Student: The target is the phosphate regulon transcriptional regulatory protein PhoB: MYGSILVVDDDATIRELLAGNLSNAGYRVSCAHDVPGAEAALRDMRPDLALLDWVLPGTSGVTFARQLRSDQRTAHVSIIVVSGRSAEQDRVAALESGADDYVTKPFSMRELLARIKAVLRRRAPQRGDEIVEIAGLRFDPAARRVSAGDEDIELWATEYRLLHFFMTHPERVFSRAKLLDEVWGDHVFVEERTVDVHIRRLRQALEATGHGDLIETVRGVGYRLRSQPPRPMTLAGRAPRREPAVAAPRVTAP

The starting design is an 84-residue minibinder: MTEEERQAERQLRFFRNYLEYLKRQVEENEDEGDPISADHIRYLFEDSGVGFFDVSNFSPEQLEELRRAKEEFYEFIREYAKRQ

Predicted structure:
């Protein structure tokens, strides 16, 4: 499950449409038809993102966005305001109330899903330019370089993105569907077997430096990157220095 | 019904709900004096339409229902364009 979303819209058709599509995309969804309902839902869940209709009975969606931003418990929740016809001043007002994005009705479902994914990707700064090193494999996003020791590893764009995703989530098992979502983006026409091809290509690119075994197949489930390969006995000298990079604990975490 | 057929039925329901949403929005915008162009409605339909679904699991009946819904909405767009 990718995350949790609170949908606040007084139109039952819109709530059903959004809940269905977001759930199908792997999100946990809660719905409310007004601000009191949304506040009740917030007591039971902590959403990663709120989709707020501007026009709600009683308290407006932009007023609620300000309320969410002013409360330390919810200030971090990503907010997308969804609104009917919009003048430019309405878009500005929503963004000034603390919304991360503003979407006009009628909306493209594909575009809305892409905006949600983009906003959630930015929620907490992972150090996107931060160097990640696992088992001697070094990923430098700022320089767009992958290396092992002094040896550069050339990766094509998909393998590059795939490796970065794995290295920032070591030990976690990801299904083919999840990998499609995270690495390929909007990909409803890309077959899950495409993931297998790119995993094979990634392993092959890593083989020359001995890192091909880091990408593990978990039968019946998917793939993961191990933070340590199977270890051969080292006779003398020290093994390469090892730092726990997973959740580099709290380098960036709250 | 297989799990794949149940998933396809949910997708069809969501698609039909989206088409009804678009039709309602067109009518509401007309009533408020701010009509949405027919080209814009076509864009939304095509961008969020069947290309968004994996239809490989659809039964022949579900494929026909999808085709009919698409034809009906193109007819709606065509009639709407005449009024603009």

How does it sit?

Tutor: The structures and binding effects here are all computed, not measured. The binder's first helix lays F14, Y18 and Y21 against the target's G20, L17 and I14, while R13 and R24 form salt bridges with target E16 and D11. Binder Y21, Q25, I36 and L44 surround P106 in a target loop. On the binder's second helix, D47 and S48 hydrogen-bond to target S108, and F52 rests against target M109 and R110.

Student: Does Q25->P/N29->W weaken or strengthen binding?

Tutor: It is predicted to weaken it, and the variant has no reliable placement. In the first helix, Q25 lies against target K105 and P106, while N29 grazes target R85. Proline tends to disrupt helices and tryptophan needs room, so either could be responsible.

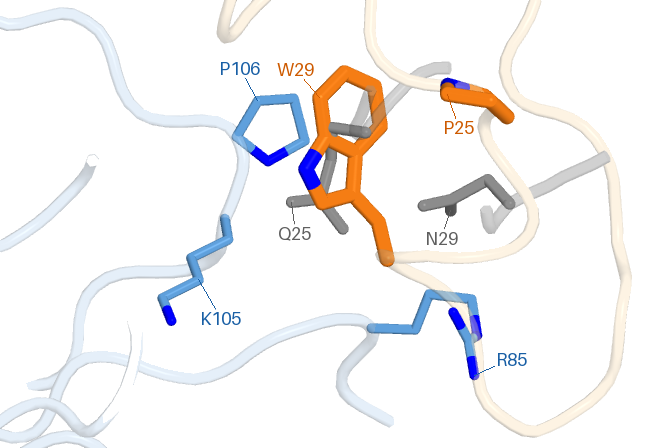
Q25->P/N29->W overlaid on the earlier pose near target R85, K105 and P106, with old side chains gray, new ones orange and target residues blue. Each close-up shows one of several predicted models, with close polar atoms joined by dashes; only those that persist from model to model count as bonds in the text.

Student: How would you characterise L22->F/D47->S?

Tutor: Unfavourable: predicted binding suffers, and the docking becomes uncertain. L22 only brushes target P106, but D47 hydrogen-bonds to target S108 and lies beside R110. Serine gives up reach and negative charge near that arginine, though the bulkier phenylalanine may also matter.

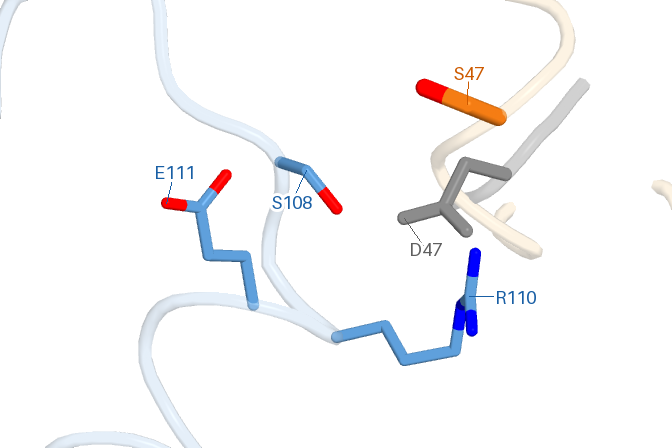
D47->S near target S108, R110 and E111.

Student: True or false: Y21->G/F53->H makes a weaker binder.

Tutor: True in the model, which finds no dependable pose. Y21 covers target I14, P106 and F107, whereas F53, in a loop, has no lasting contact. Glycine removes that ring and destabilises helices, making it the likelier cause.

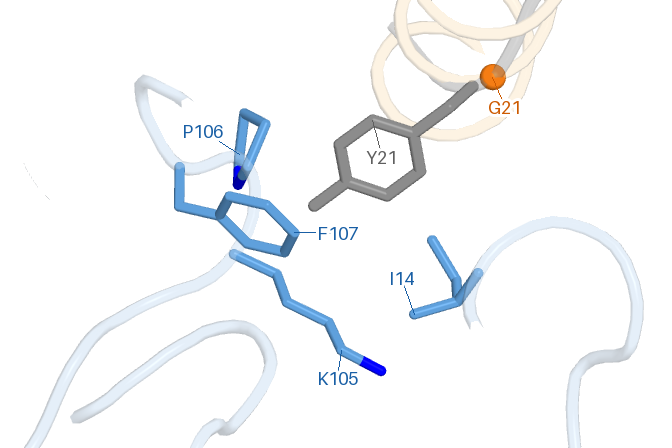
Y21->G overlaid on the earlier pose near target I14, K105, P106 and F107.

Student: Would Q25->E/V50->E bind weaker or stronger than the starting design?

Tutor: Stronger, by prediction, so it becomes the best design so far. E25 keeps glutamine's contact with target P106 but loses the one with K105. Position 50, in the second helix, has no steady contact either way. Added negative charge may suit the target's K105 and R110, but the contacts don't explain the gain.

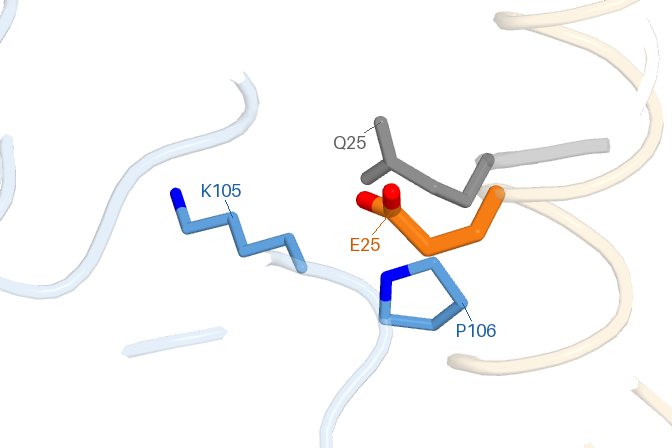
Q25->E beside target K105 and P106.

Student: What does R10->T/G51->V do to the strength of the complex?

Tutor: It strengthens the modelled complex, and both swaps carry forward. Position 10 has no steady contact before or after. G51 hardly reaches target R110, whereas valine nestles against M109 and R110. That packing may outweigh the losses: binder D47's hydrogen bond to the target R110 backbone, S48's to S108, and F52's contact with R110.

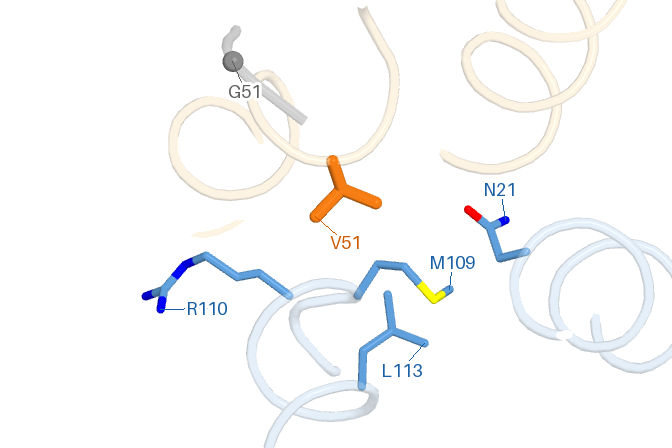
G51->V near target N21, M109, R110 and L113, with the old binder overlaid on the new pose.

Student: Would you expect E25->I/I41->V to loosen the hold?

Tutor: Yes, the predicted hold loosens sharply, leaving no credible pose. E25 rests against target P106, which I41 only skims. Both replacements branch close to the backbone, which helices often dislike, and isoleucine removes a charge. Their effects can't be separated.

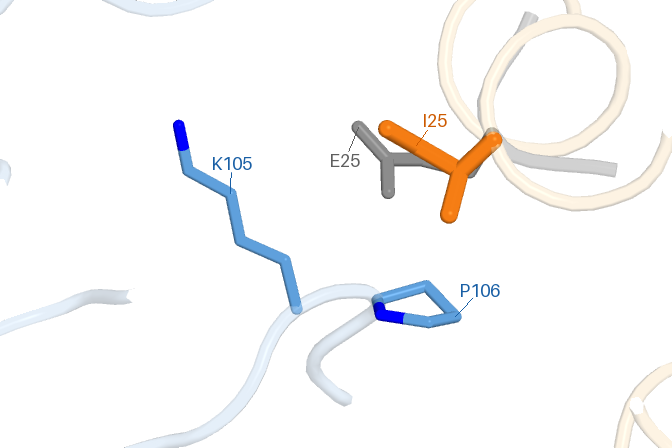
E25->I beside target K105 and P106.

Student: Does F14->Q/V51->A weaken or strengthen binding?

Tutor: Neither; predicted binding is steady, so neither swap is kept. Glutamine trades phenylalanine's packing against target G20 for a hydrogen bond to its backbone. A51 still touches target R110 but not M109, and binder R13 loses its bridge to target E16. Gains and losses may cancel.

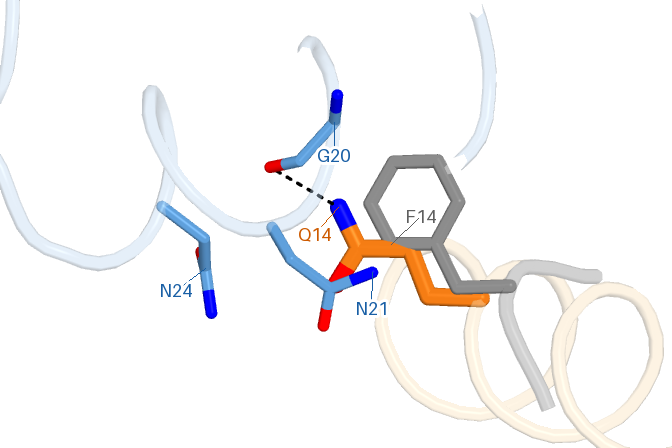
F14->Q near target G20, N21 and N24.

Student: Characterise the effect of Y21->W/E25->F.

Tutor: Unfavourable: computed binding falls. Both new rings reach target K105 while retaining the old packing, and binder L22 and L44 gain contact with target P106 and F107 respectively. However, Y21's hydrogen bond to the target F107 backbone disappears, along with E25's charge. Extra contact apparently doesn't compensate.

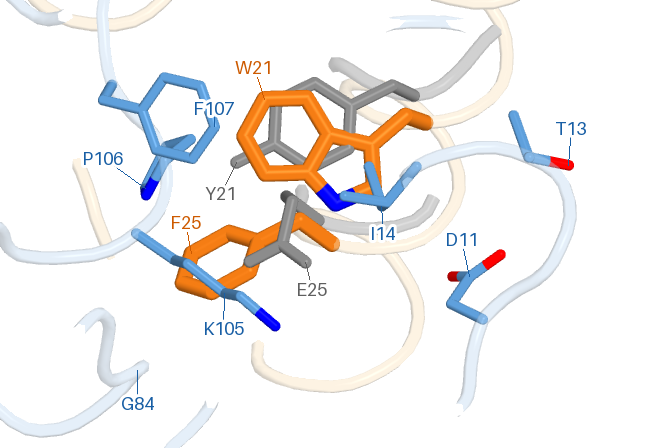
Y21->W/E25->F near target I14, K105, P106 and F107.

Student: True or false: F14->L/I41->W makes a weaker binder.

Tutor: True, it is predicted to be much weaker, with no settled placement. Leucine replaces the ring over target G20, while tryptophan adds considerable bulk where I41 skims target P106. Crowding is plausible, but this design alone can't assign blame.

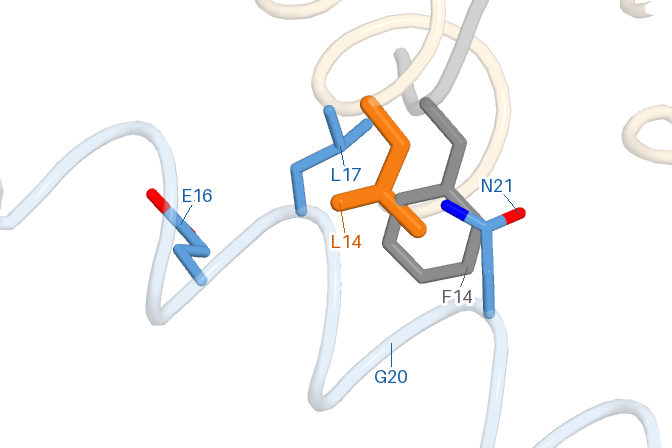
F14->L near target E16, L17, G20 and N21.

Student: Would E25->D/I36->T bind weaker or stronger than the best design so far?

Tutor: Much weaker, the prediction suggests, and its position is unresolved. Both original residues lean on target P106. Aspartate keeps the charge but is shorter, and threonine makes the binder's loop more polar, so both could erode the packing around that proline.

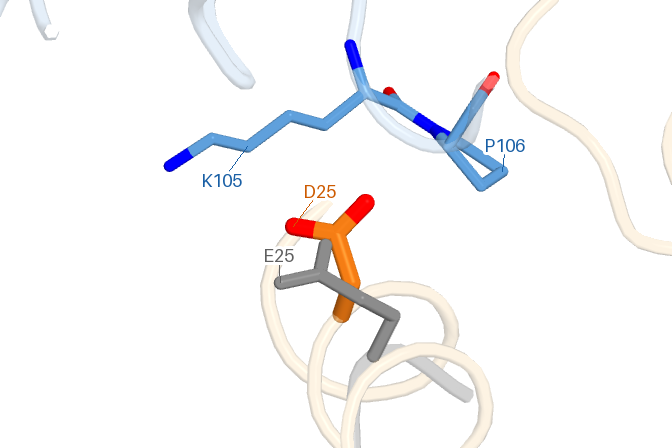
E25->D beside target K105 and P106.

Student: What does R24->M/V51->A do to the complex's strength?

Tutor: Nothing notable in the prediction, so the swaps are dropped. Methionine exchanges the salt bridge with target D11 for packing against D11, T13 and I14, and binder F52 gains contact with target L113. These may offset the costs: A51 has no steady contact, binder R13's bridge goes, and binder E28 approaches the similarly charged target D11.

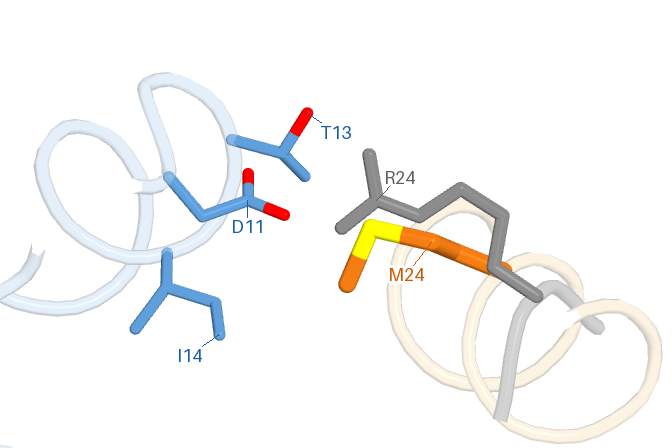
R24->M near target D11, T13 and I14.

Student: Would you expect F14->L/Y18->K to loosen the hold?

Tutor: Yes, greatly in the model, which can't place the binder with confidence. Besides the change over target G20, this removes Y18, which covers target L17 and hydrogen-bonds to the F107 backbone. A charged, flexible lysine probably suits that greasy spot poorly.

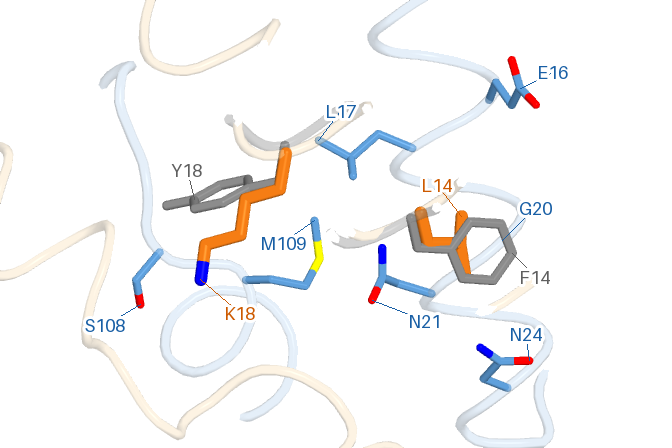
F14->L/Y18->K near target L17, G20, N21 and M109.

Student: Does Y18->W/V51->F weaken or strengthen binding?

Tutor: It weakens predicted binding severely, and no trustworthy pose emerges. Tryptophan lacks the hydroxyl that tyrosine can offer the target's F107 backbone, and phenylalanine may overfill valine's space beside target M109 and R110.

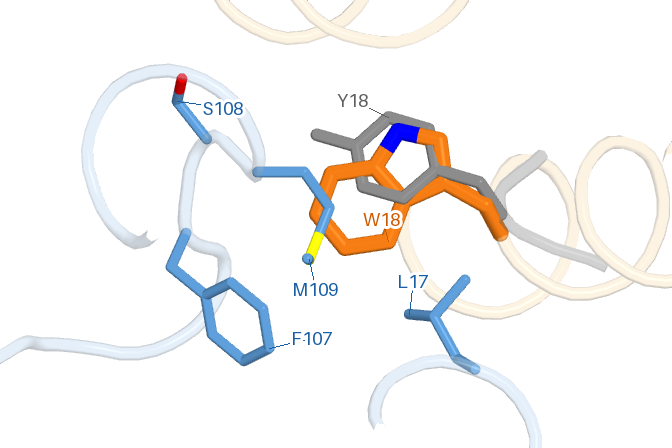
Y18->W near target L17, F107, S108 and M109.

Student: How would you characterise E25->D/V51->L?

Tutor: Very unfavourable: expected binding drops steeply, and the docking is unclear. Aspartate again shortens the side chain at target P106, while leucine lengthens the one facing target M109 and R110. Either could spoil the fit.

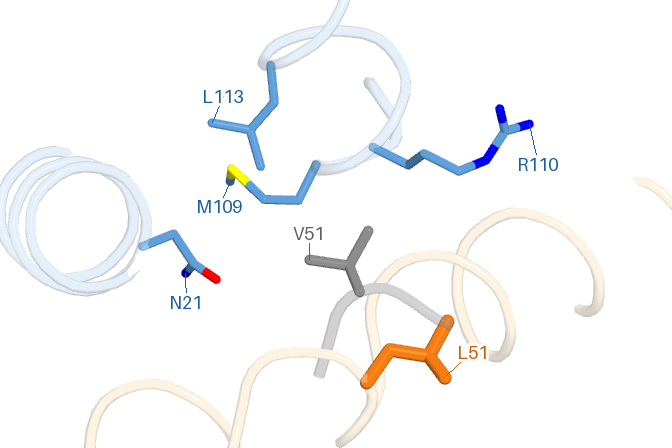
V51->L near target N21, M109, R110 and L113.

Student: True or false: I36->Y/V51->L makes a weaker binder.

Tutor: True, far weaker by prediction, again without a convincing pose. Tyrosine enlarges the loop residue against target P106. Every design with something larger than valine at binder position 51 has fared badly, suggesting limited room, although each includes another swap.

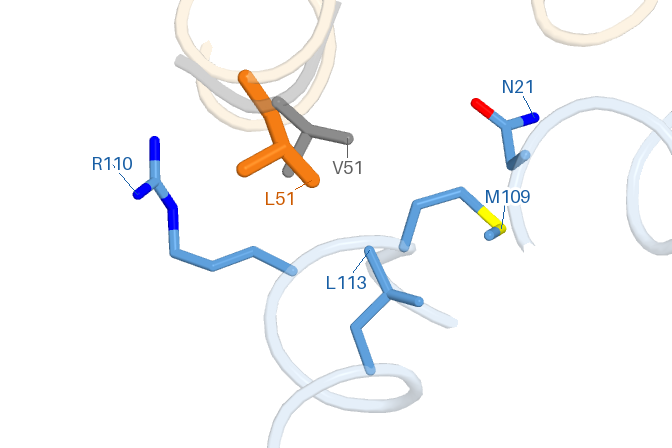
V51->L facing target M109 and R110, with N21 and L113 nearby.

Student: Would F14->L/E71->A bind weaker or stronger than the best design so far?

Tutor: Stronger, according to the model, and both swaps are kept. L14 retains contact with target G20 and adds N21 and N24, perhaps fitting that helix better than a flat ring. Position 71, in the third helix, has no steady contact either way, though it could act indirectly. The earlier setbacks with F14->L probably stem from its partners, I41->W and Y18->K.

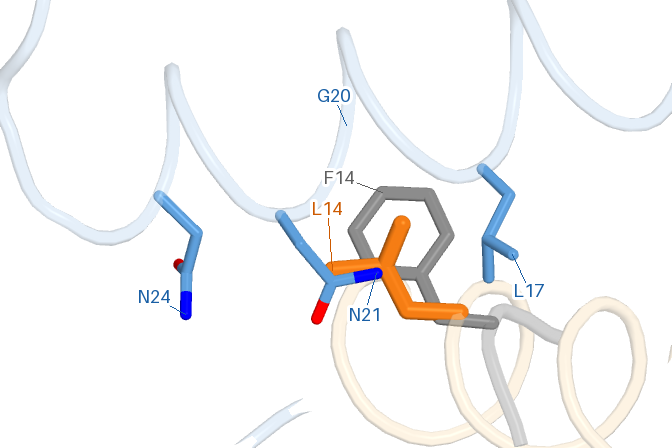
F14->L near target L17, G20, N21 and N24.

Student: What does N17->L/H40->F do to the strength of the complex?

Tutor: It strengthens the predicted complex, and both swaps stay. Binder N17 merely grazes target E16 and L17, whereas leucine settles against both and T13, plausibly extending the nonpolar patch. F40 lightly touches target P106, where histidine had no steady contact, so it may contribute too.

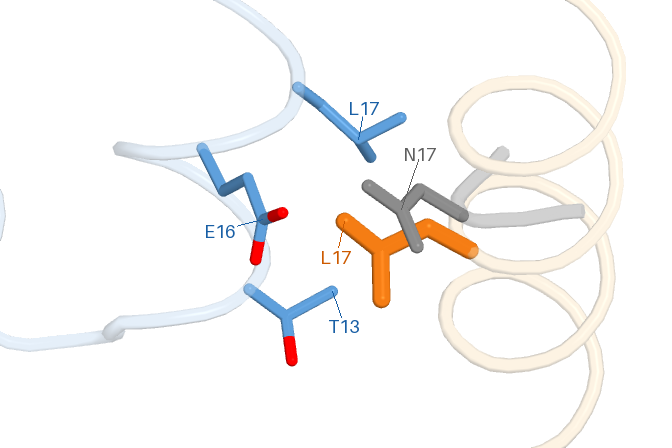
N17->L near target T13, E16 and L17.

Student: Which design is best overall?

Tutor: That one, combining R10->T/F14->L/N17->L/Q25->E/H40->F/V50->E/G51->V/E71->A. It has a confidently modelled interface and is predicted to bind far better than the start.

Its sequence is: MTEEERQAETQLRLFRLYLEYLKREVEENEDEGDPISADFIRYLFEDSGEVFFDVSNFSPEQLEELRRAKAEFYEFIREYAKRQ

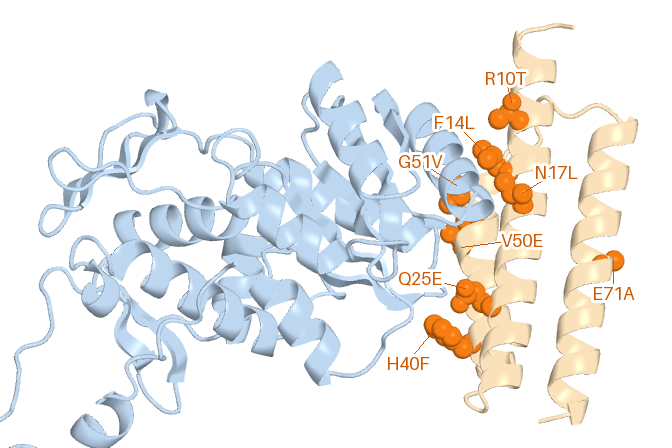
The final complex, with the target pale blue, the binder pale orange and side chains that differ from the start as orange spheres.

Student: So what does this target want from a binder?

Tutor: The predictions favor leucines at binder positions 14 and 17 against the target helix spanning T13 to G20, and tyrosines at 18 and 21, which combine nonpolar packing with hydrogen bonds to the target's F107 backbone. Binder E25, I36 and L44 enclose target P106. Position 51 suits a small side chain, valine or perhaps alanine, and F52 now rests against target N21.

Complementary charges line the edges. Binder D47 and E50 pair with target R110, and D47 also hydrogen-bonds to target S108. Binder R13 and R24 pair with target E16 and D11, although those bridges appear more dispensable.

Since every swap comes with a partner, the warnings are inferences. The predictions disfavor replacing either tyrosine, exceeding valine's size at 51, putting proline, aspartate or large hydrophobic residues at 25, and disturbing I36, I41 or D47.